Nanobody design against a GTP pyrophosphokinase family protein from Actinomycetes

Target sequence: MSSDDDATIQPAGLDPQQIREQFVQMRRLLMVYEHALQTVLLKVDLLRDEFRLERDYNPIEHVSSRVKSPQSITDKARRKGVAVTTESLRANILDIAGLRLICSFQNDIFQVRERLLTHGDLRLREERDYISNPKPNGYQSLHLLVEVPVYLAGGRQWVPVEIQLRTVAMDFWASLEHKIHYKYRGEVPPDLTSSLKLAADMASTMDRTMERLYEEVRSLQPPSEPTEADPMLPLFRALESASMLEQFTRRDDDE

Starting nanobody, numbered sequentially along the chain: QVQLVESGGGLVQAGGSLRLSCAASGRTDSIRSIGWFRQAPGKERESVAAIYWSGGSTHYADSVKGRFTISRDNSKNTVYLQMNSLKPEDTAVYYCAARVEYDGWVRSEYQYWGQGTQVTVSS

In silico complex, binder last:
């Protein structure tokens, strides 16, 4: 055997061909996860469109998404002692793709959850309700682990996507808590931990109060017609024209 | 934090081709996707194509599938839109836009926009 044919084991246990194969597999994995994420994002966009028609506000204020970097995926696989293969990663690393929905009110979170799961095209694998049962540090969120069908030449794959649903206040608290933990490298002083828990209780109270106030205001006012700022105004005007043309439907009824 | 500059617009005959460039500068390490949008006179701005940093995934509007190709030059922080088989209906101001990461998450709204480049397709 010449040195050119030597399948030398790298110090980390991988030869150059194995490294190249893992790179290609990781790229395919990320493409599949991005596709799954875009499938859920499209479903969320359609749901937001439906809400605009049904309500005087959209219960989904913001949408954010994430796909872990190859480095982050590899690091997590190493810590968990699992193989860096497509099947192992999909089975064991359940947060490779994430979606975060920021809702107006706490009840909106549960309504969005119901609407997302109604048609069964997403399989609910796990649900963690940290709104009803906050974590000890005060963290509040609803977590859905769903499986998303991705159709490839080799057949359908079920791809896990983590969906986090929060109010604006819950998300603000979580963002602040994350920054504090990062600054202190996880060793947060006890007085800051207590202050964070108090802030979480205040955020929960604000959410309930604002929701109650909004319901009171809405009960005093009926929904109004679309205004000039409504992006649906052109369609609304077209539908009004079609309604005025109902008698003309029989004229255009060329059966 | 992120600046985007479009180039490559102009006048072209129907059936022709044009390549738009979107050069990113500033804190480009935070960019996670770039999309191309267009706005014709009297119409709303619409999505044309997008490219994602994760796995190099792409997305196209139905009206441009098979004719337009979005691509990324990793070494230059530049995204291209190759537009082939152009039609008069493709006449618009074309914008590129970027979605960036904050704390590991990417908002669905595009945060940074270029000034736009005019594309005119004559019949």
């Amino acid at each position: 055997m010449s040195s050119d044919d030597d399948a030398t084991i790298q110090p980390a246990g991988l030869d150059p061909q194995q490294i190249r194969e893992q790179f290609v597999q990781m790229r395919r994995l990320l493409m599949v996860y991005e596709h799954a994420l875009q499938t859920v994002l499209l479903k969320v966009d359609l749901l937001r469109d439906e809400f605009r028609l049904e309500r005087d506000y959209n219960p989904i204020e913001h949408v954010s998404s994430r796909v872990k970097s190859p480095q982050s995926i590899t690091d997590k696989a190493r810590r968990k002692g699992v193989a860096v293969t497509t099947e192992s990663l999909r089975a064991n690393i359940l947060d490779i793709a994430g979606l975060r929905l920021i809702c107006s009110f706490q009840n909106d979170i549960f309504q969005v959850r119901e609407r997302l799961l109604t048609h069964g095209d997403l399989r609910l694998r796990e649900e963690r309700d940290y709104i009803s049962n906050p974590k000890p540090n005060g963290y509040q969120s609803l977590h859905l682990l769903v499986e998303v069908p991705v159709y490839l030449a080799g057949g359908r794959q079920w791809v896990p996507v983590e969906i986090q649903l929060r109010t604006v206040a819950m998300d603000f608290w979580a963002s602040l808590e994350h920054k504090i933990h990062y600054k202190y490298r996880g060793e947060v002083p006890p007085d800051l931990t207590s202050s964070l828990k108090l802030a979480a209780d205040m955020a929960s109270t604000m959410d309930r109060t604002m929701e109650r106030l909004y319901e009171e205001v809405r009960s005093l006012q009926p929904p109004s017609e679309p205004t000039e700022a409504d992006p649906m105004l052109p369609l609304f005007r077209a539908l009004e024209s079609a309604s005025m043309l109902e008698q003309f439907t029989r004229r255009d009824d060329d059966e | 934090q992120v600046q985007l500059v479009e180039s490559g617009g102009g006048l072209v005959q129907a059936g022709g081709s044009l390549r738009l460039s979107c050069a990113a500068s500033g804190r480009t390490d935070s960019i996670r996707s770039i999309g191309w949008f267009r706005q014709a006179p009297g119409k709303e701005r619409e999505s044309v194509a997008a490219i994602y940093w994760s796995g190099g995934s792409t997305h196209y509007a139905d009206s441009v599938k098979g004719r337009f190709t979005i691509s990324r030059d990793n070494s230059k922080n530049t995204v291209y839109l190759q537009m082939n088989s152009l039609k008069p209906e493709d006449t618009a101001v074309y914008y590129c836009a970027a979605r960036v990461e904050y704390d590991g998450w990417v908002r669905s709204e595009y945060q940074y926009w270029g000034q736009g480049t005019q594309v005119t397709v004559s019949s």

All structures and binding effects described here were computed, not measured.

1. Carrying D to N at position 103 in CDR3, the binder was predicted to bind about as well as the starting design, which remained the incumbent. D103 had only grazed target S175 and K179, and N103 made no lasting contact. The negative charge therefore seemed dispensable.

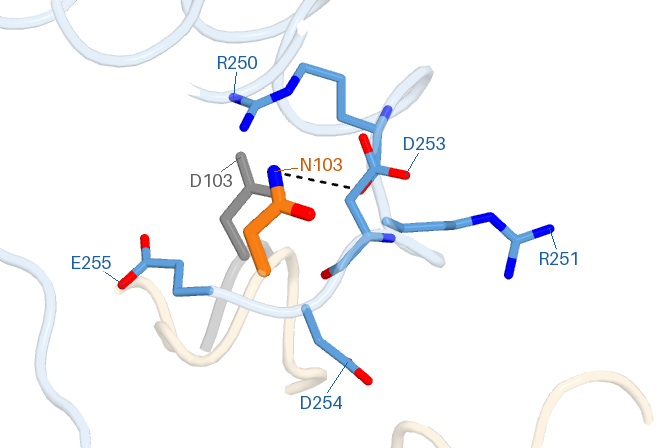
D to N at position 103 near target R250, R251 and D253, with the old binder overlaid on the new pose (old side chain gray, new orange, target residues blue). Only one of the repeated predictions is pictured each time, with dashes for its possible hydrogen bonds; some don't hold up in repeat predictions, and the text doesn't count them.

2. With D to G at position 103 in place, predicted binding fell, and the mutation was dropped. The variant could not be docked with confidence. Since N had been tolerated, losing the faint contacts with target S175 and K179 was an unlikely cause; glycine may instead have loosened CDR3.

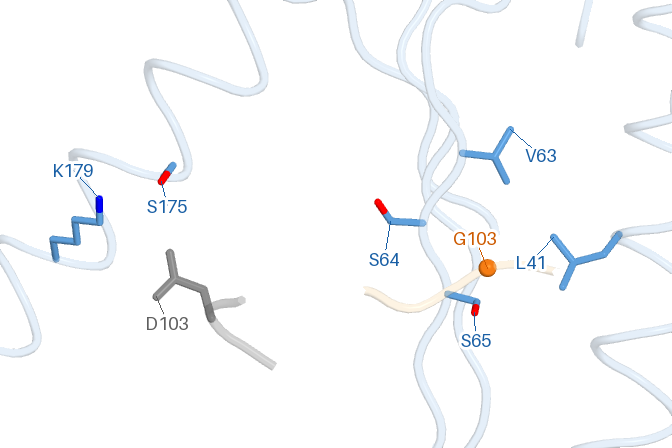
D to G at position 103, overlaid on the earlier pose, with target S65, S175 and K179.

3. For the variant with W to L at position 105 in CDR3, computed binding strength shrank sharply. W105 had lain against target strand residues S64, S65, R66, G98, L99, R100 and Q164, whereas the L105 variant found no reliable pose. Leucine probably could not cover the surface spanned by the broad indole ring, and W105 was kept.

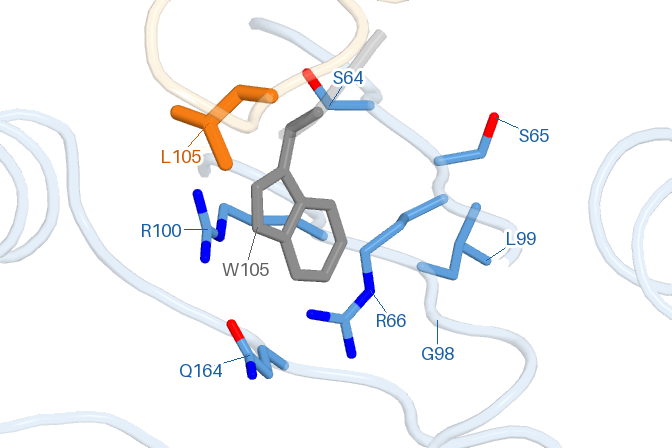
W to L at position 105, overlaid on the earlier pose, with target S64 to R66, G98 to R100 and Q164.

4. On mutating G to E at position 104 in CDR3, predicted binding deteriorated relative to the incumbent. G104 had brushed target R66, but no dependable pose emerged to suggest a salt bridge from E104. The loop may need glycine's small size or backbone freedom beside binder W105, so G104 stayed.

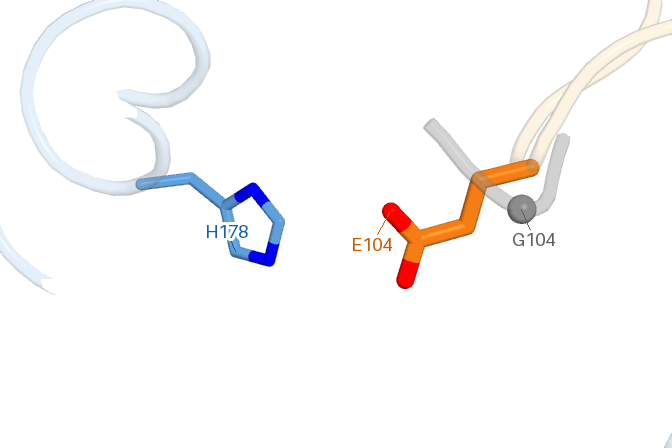
G to E at position 104, with target H178.

5. Next to the incumbent, the variant with S to T at position 57 in CDR2 was predicted to bind about equally well. S57 had rested against target E34, and T57 also reached H35 on the same helix. The extra methyl group fitted without evident benefit and was not adopted.

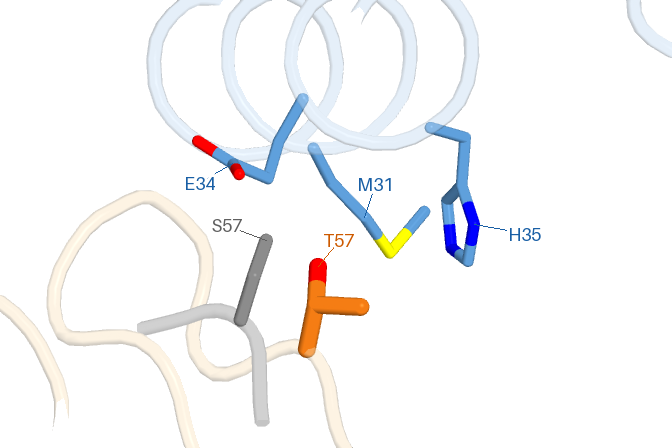
S to T at position 57, with target M31, E34 and H35.

6. Carrying S to Y at position 54 in CDR2, the binder was greatly improved in predicted binding and became the incumbent. S54 had contacted target V67; Y54 instead lay against helix residue L30 and the K68, S69 and P70 stretch beyond the strand. The backbone of binder Y54, G55 and S57 now hydrogen-bonded to target E34, as did the S57 side chain. The ring probably seated CDR2 so that its backbone could cradle the carboxylate.

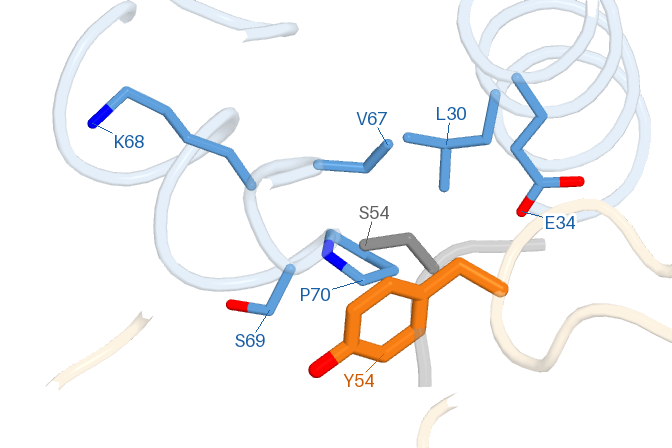
S to Y at position 54, with target L30, E34 and V67 to P70.

7. With Y to F at position 52 in CDR2, predicted binding stayed roughly level, and Y52 was retained. Both rings sat against target E34 and Q38. The hydroxyl had hydrogen-bonded to Q38 in the starting design, but that bond was absent from the incumbent, consistent with the hydroxyl mattering little.

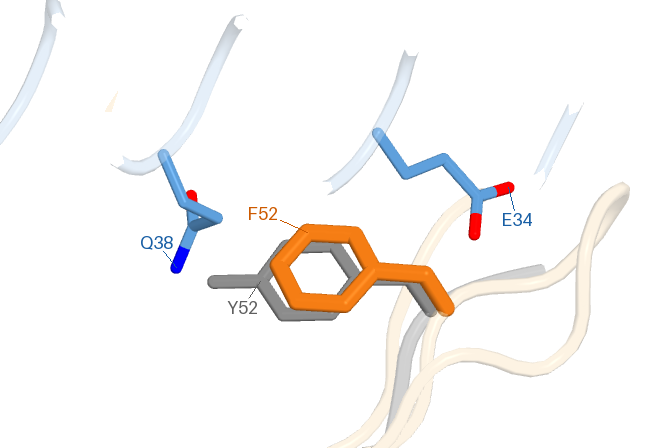
Y to F at position 52, with target E34 and Q38.

8. For the variant with R to Y at position 32 in CDR1, computed binding strength dropped steeply, so R32 stayed. Neither residue made sustained contact with the target, yet the pose moved. Binder Y52 lost target Q38, and binder Y54 lost L30 and its backbone bond to E34. A new salt bridge from binder E109 to target R48 did not compensate. R32 may support the binding loops indirectly.

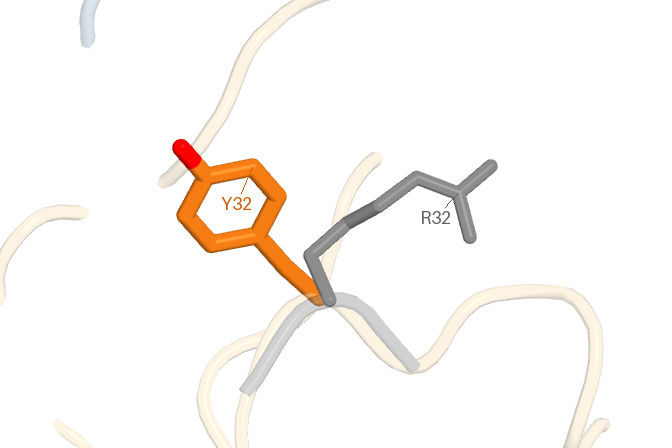
R to Y at position 32, with the old binder overlaid on the new pose and no target residue near enough to draw.

9. When D to G at position 103 was tried on the Y54 incumbent, predicted binding deteriorated severely and the mutation was discarded. D103 had again only skimmed target S175 and K179, and the variant again lacked a trustworthy pose. The improved CDR2 apparently could not offset glycine here in CDR3.

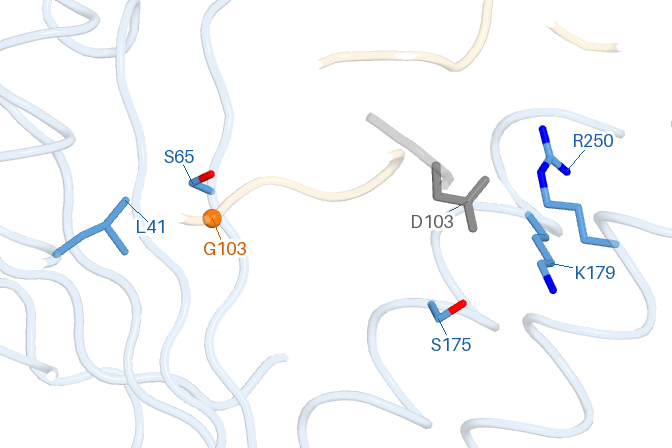
D to G at position 103, overlaid on the earlier pose, with target S175, K179 and R250.

10. Next to the incumbent, the variant with G to P at position 56 in CDR2 was predicted to bind far worse and was set aside. G56 had lightly touched target E34, while the P56 variant had no convincing placement. Proline restricts the backbone and lacks an amide hydrogen, so it probably disrupted the turn that bonded to E34.

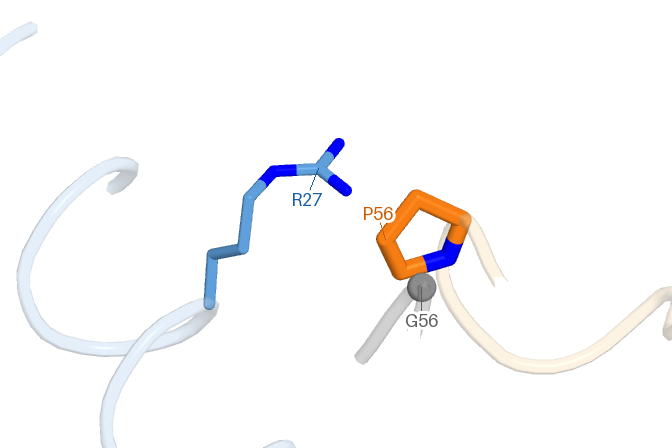
G to P at position 56, with target R27.

11. Carrying Y to T at position 102 in CDR3, the binder was essentially unchanged in predicted binding, and the incumbent stood. A marginal contact with target K179 gave way to an equally marginal one with R251. This ring seemed to contribute little.

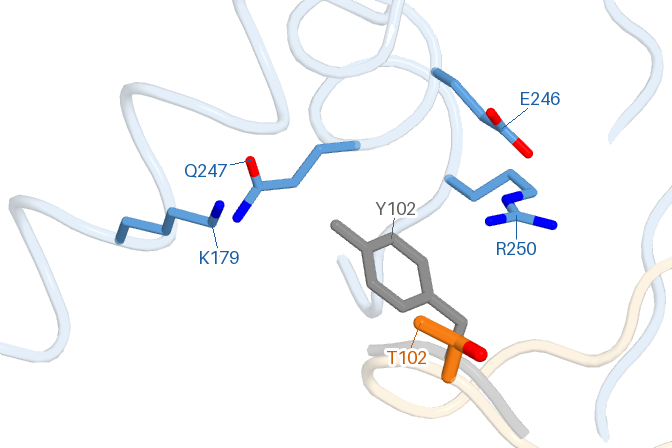
Y to T at position 102, with target K179, E246, Q247 and R250.

12. With Y to D at position 54 in place, predicted binding fell heavily, and Y54 was kept. The tyrosine had covered target L30 and K68 to P70, but the D54 variant could not be placed reliably. Aspartate offered little nonpolar surface and may also have been repelled by target E34.

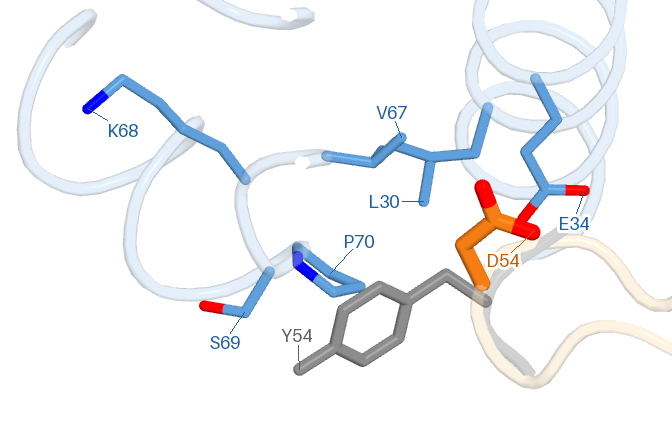
Y to D at position 54, overlaid on the earlier pose, with target L30, E34 and V67 to P70.

13. For the variant with Y to S at position 112 in CDR3, computed binding strength held about steady. Neither side chain engaged the target consistently, which probably explained why the ring could be spared. The incumbent was unchanged.

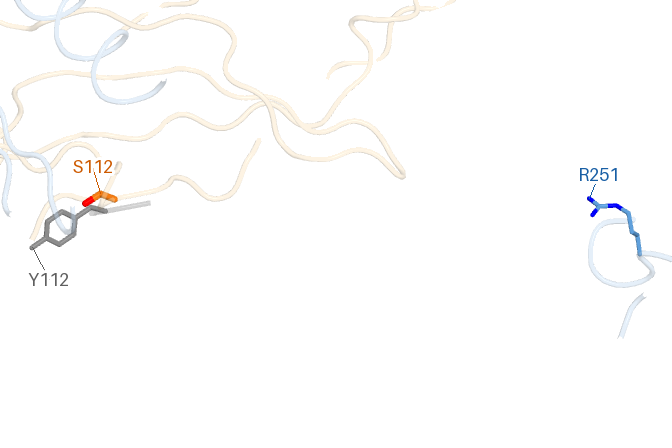
Y to S at position 112, with target R251.

14. On mutating Y to R at position 112, predicted binding remained much the same as the incumbent's. Like Y112, the long, positive R112 found no stable partner on the target. The position appeared indifferent to size and charge, and the mutation was not carried forward.

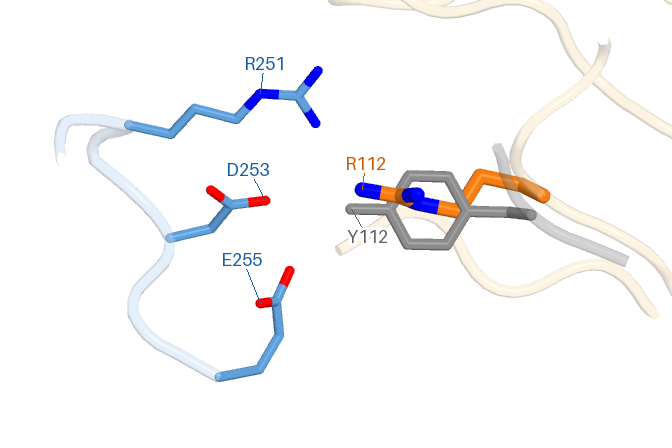
Y to R at position 112, with target R251, D253 and E255.

15. Next to the incumbent, the variant with S to F at position 108 in CDR3 was predicted to bind about as well, and it was not adopted. F108 preserved the contact and backbone hydrogen bond that S108 had made with target V63, and extended to helix residues L41 and D45. The ring fitted, but placing a nonpolar group beside a carboxylate may have cancelled the benefit.

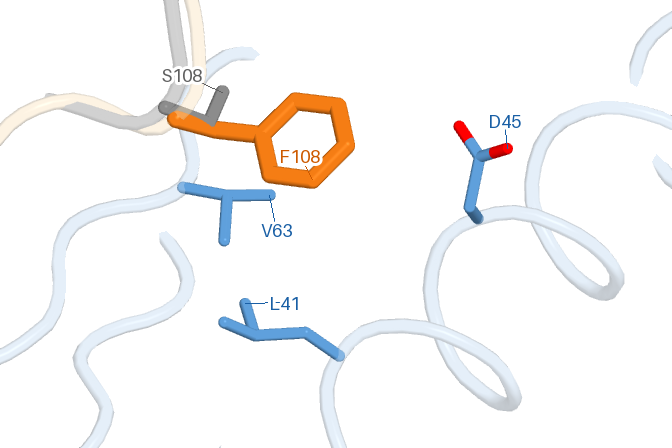
S to F at position 108, with target L41, D45 and V63.

16. Carrying Y to L at position 54, the binder was badly impaired in predicted binding, so Y54 stayed. L54 touched target L30, E34 and V67 but did not reach K68 to P70, and the hydrogen bonds from binder positions 54, 55 and 57 to E34 disappeared. Hydrophobicity alone seemed insufficient: serine, aspartate and leucine all lacked the length and flat face of tyrosine.

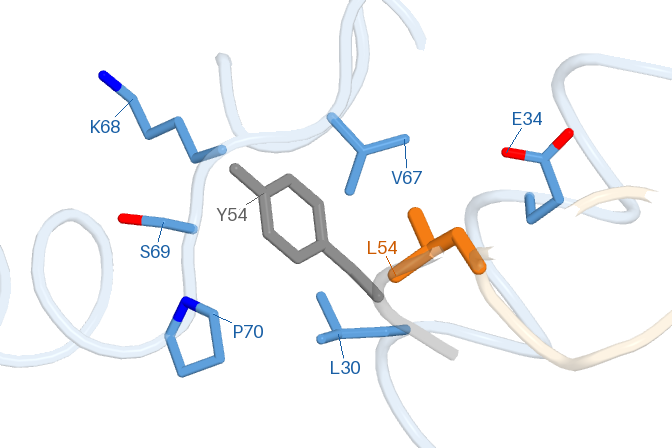
Y to L at position 54, with target L30, E34 and V67 to P70.

17. With S to Y at position 108 in place, predicted binding rose, and this variant became the incumbent. Y108 kept the backbone bond that S108 had made to target V63 and, like F108, lay against L41, D45 and V63. It also hydrogen-bonded to D45. Because phenylalanine had brought no gain, the hydroxyl was the likely source of the improvement.

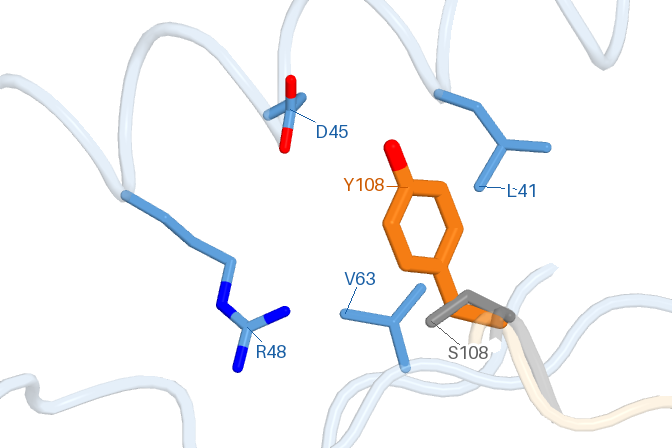
S to Y at position 108, with target L41, D45, R48 and V63.

The best design carried two mutations, S to Y at position 54 and S to Y at position 108. It was predicted to bind far better than the starting design, although confidence in its modelled interface was only moderate.

Final sequence: QVQLVESGGGLVQAGGSLRLSCAASGRTDSIRSIGWFRQAPGKERESVAAIYWYGGSTHYADSVKGRFTISRDNSKNTVYLQMNSLKPEDTAVYYCAARVEYDGWVRYEYQYWGQGTQVTVSS

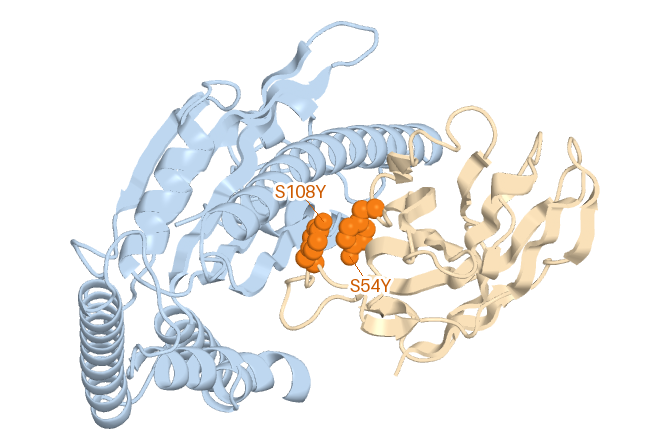
The final complex, with the target pale blue, the binder pale orange and the side chains that differ from the start as orange spheres.

For this target, the predictions favored a binder that engaged both the helix bearing E34 and the strand from H62 to V67. In CDR2, they favored tyrosine at position 54, spanning target L30 and K68 to P70, followed by a G55, G56 and S57 turn that hydrogen-bonded to target E34. Either tyrosine or phenylalanine served at binder position 52, against target E34 and Q38.

In CDR3, they favored tryptophan at position 105 for the target's strand surface, and tyrosine at position 108, whose ring met target L41 and whose hydroxyl could pair with D45. Binder V106 and Y108 bonded backbone to backbone with target S65 and V63, and binder R107 bonded to target H62, although positions 106 and 107 were never varied.

The predictions argued against leucine or aspartate at binder position 54 and leucine at 105. They also disfavored changes likely to disturb loop shape, even where direct contact was slight or absent: tyrosine at 32, proline at 56, glycine at 103 and glutamate at 104. Positions 102 and 112 tolerated the mutations tried but offered no predicted gain.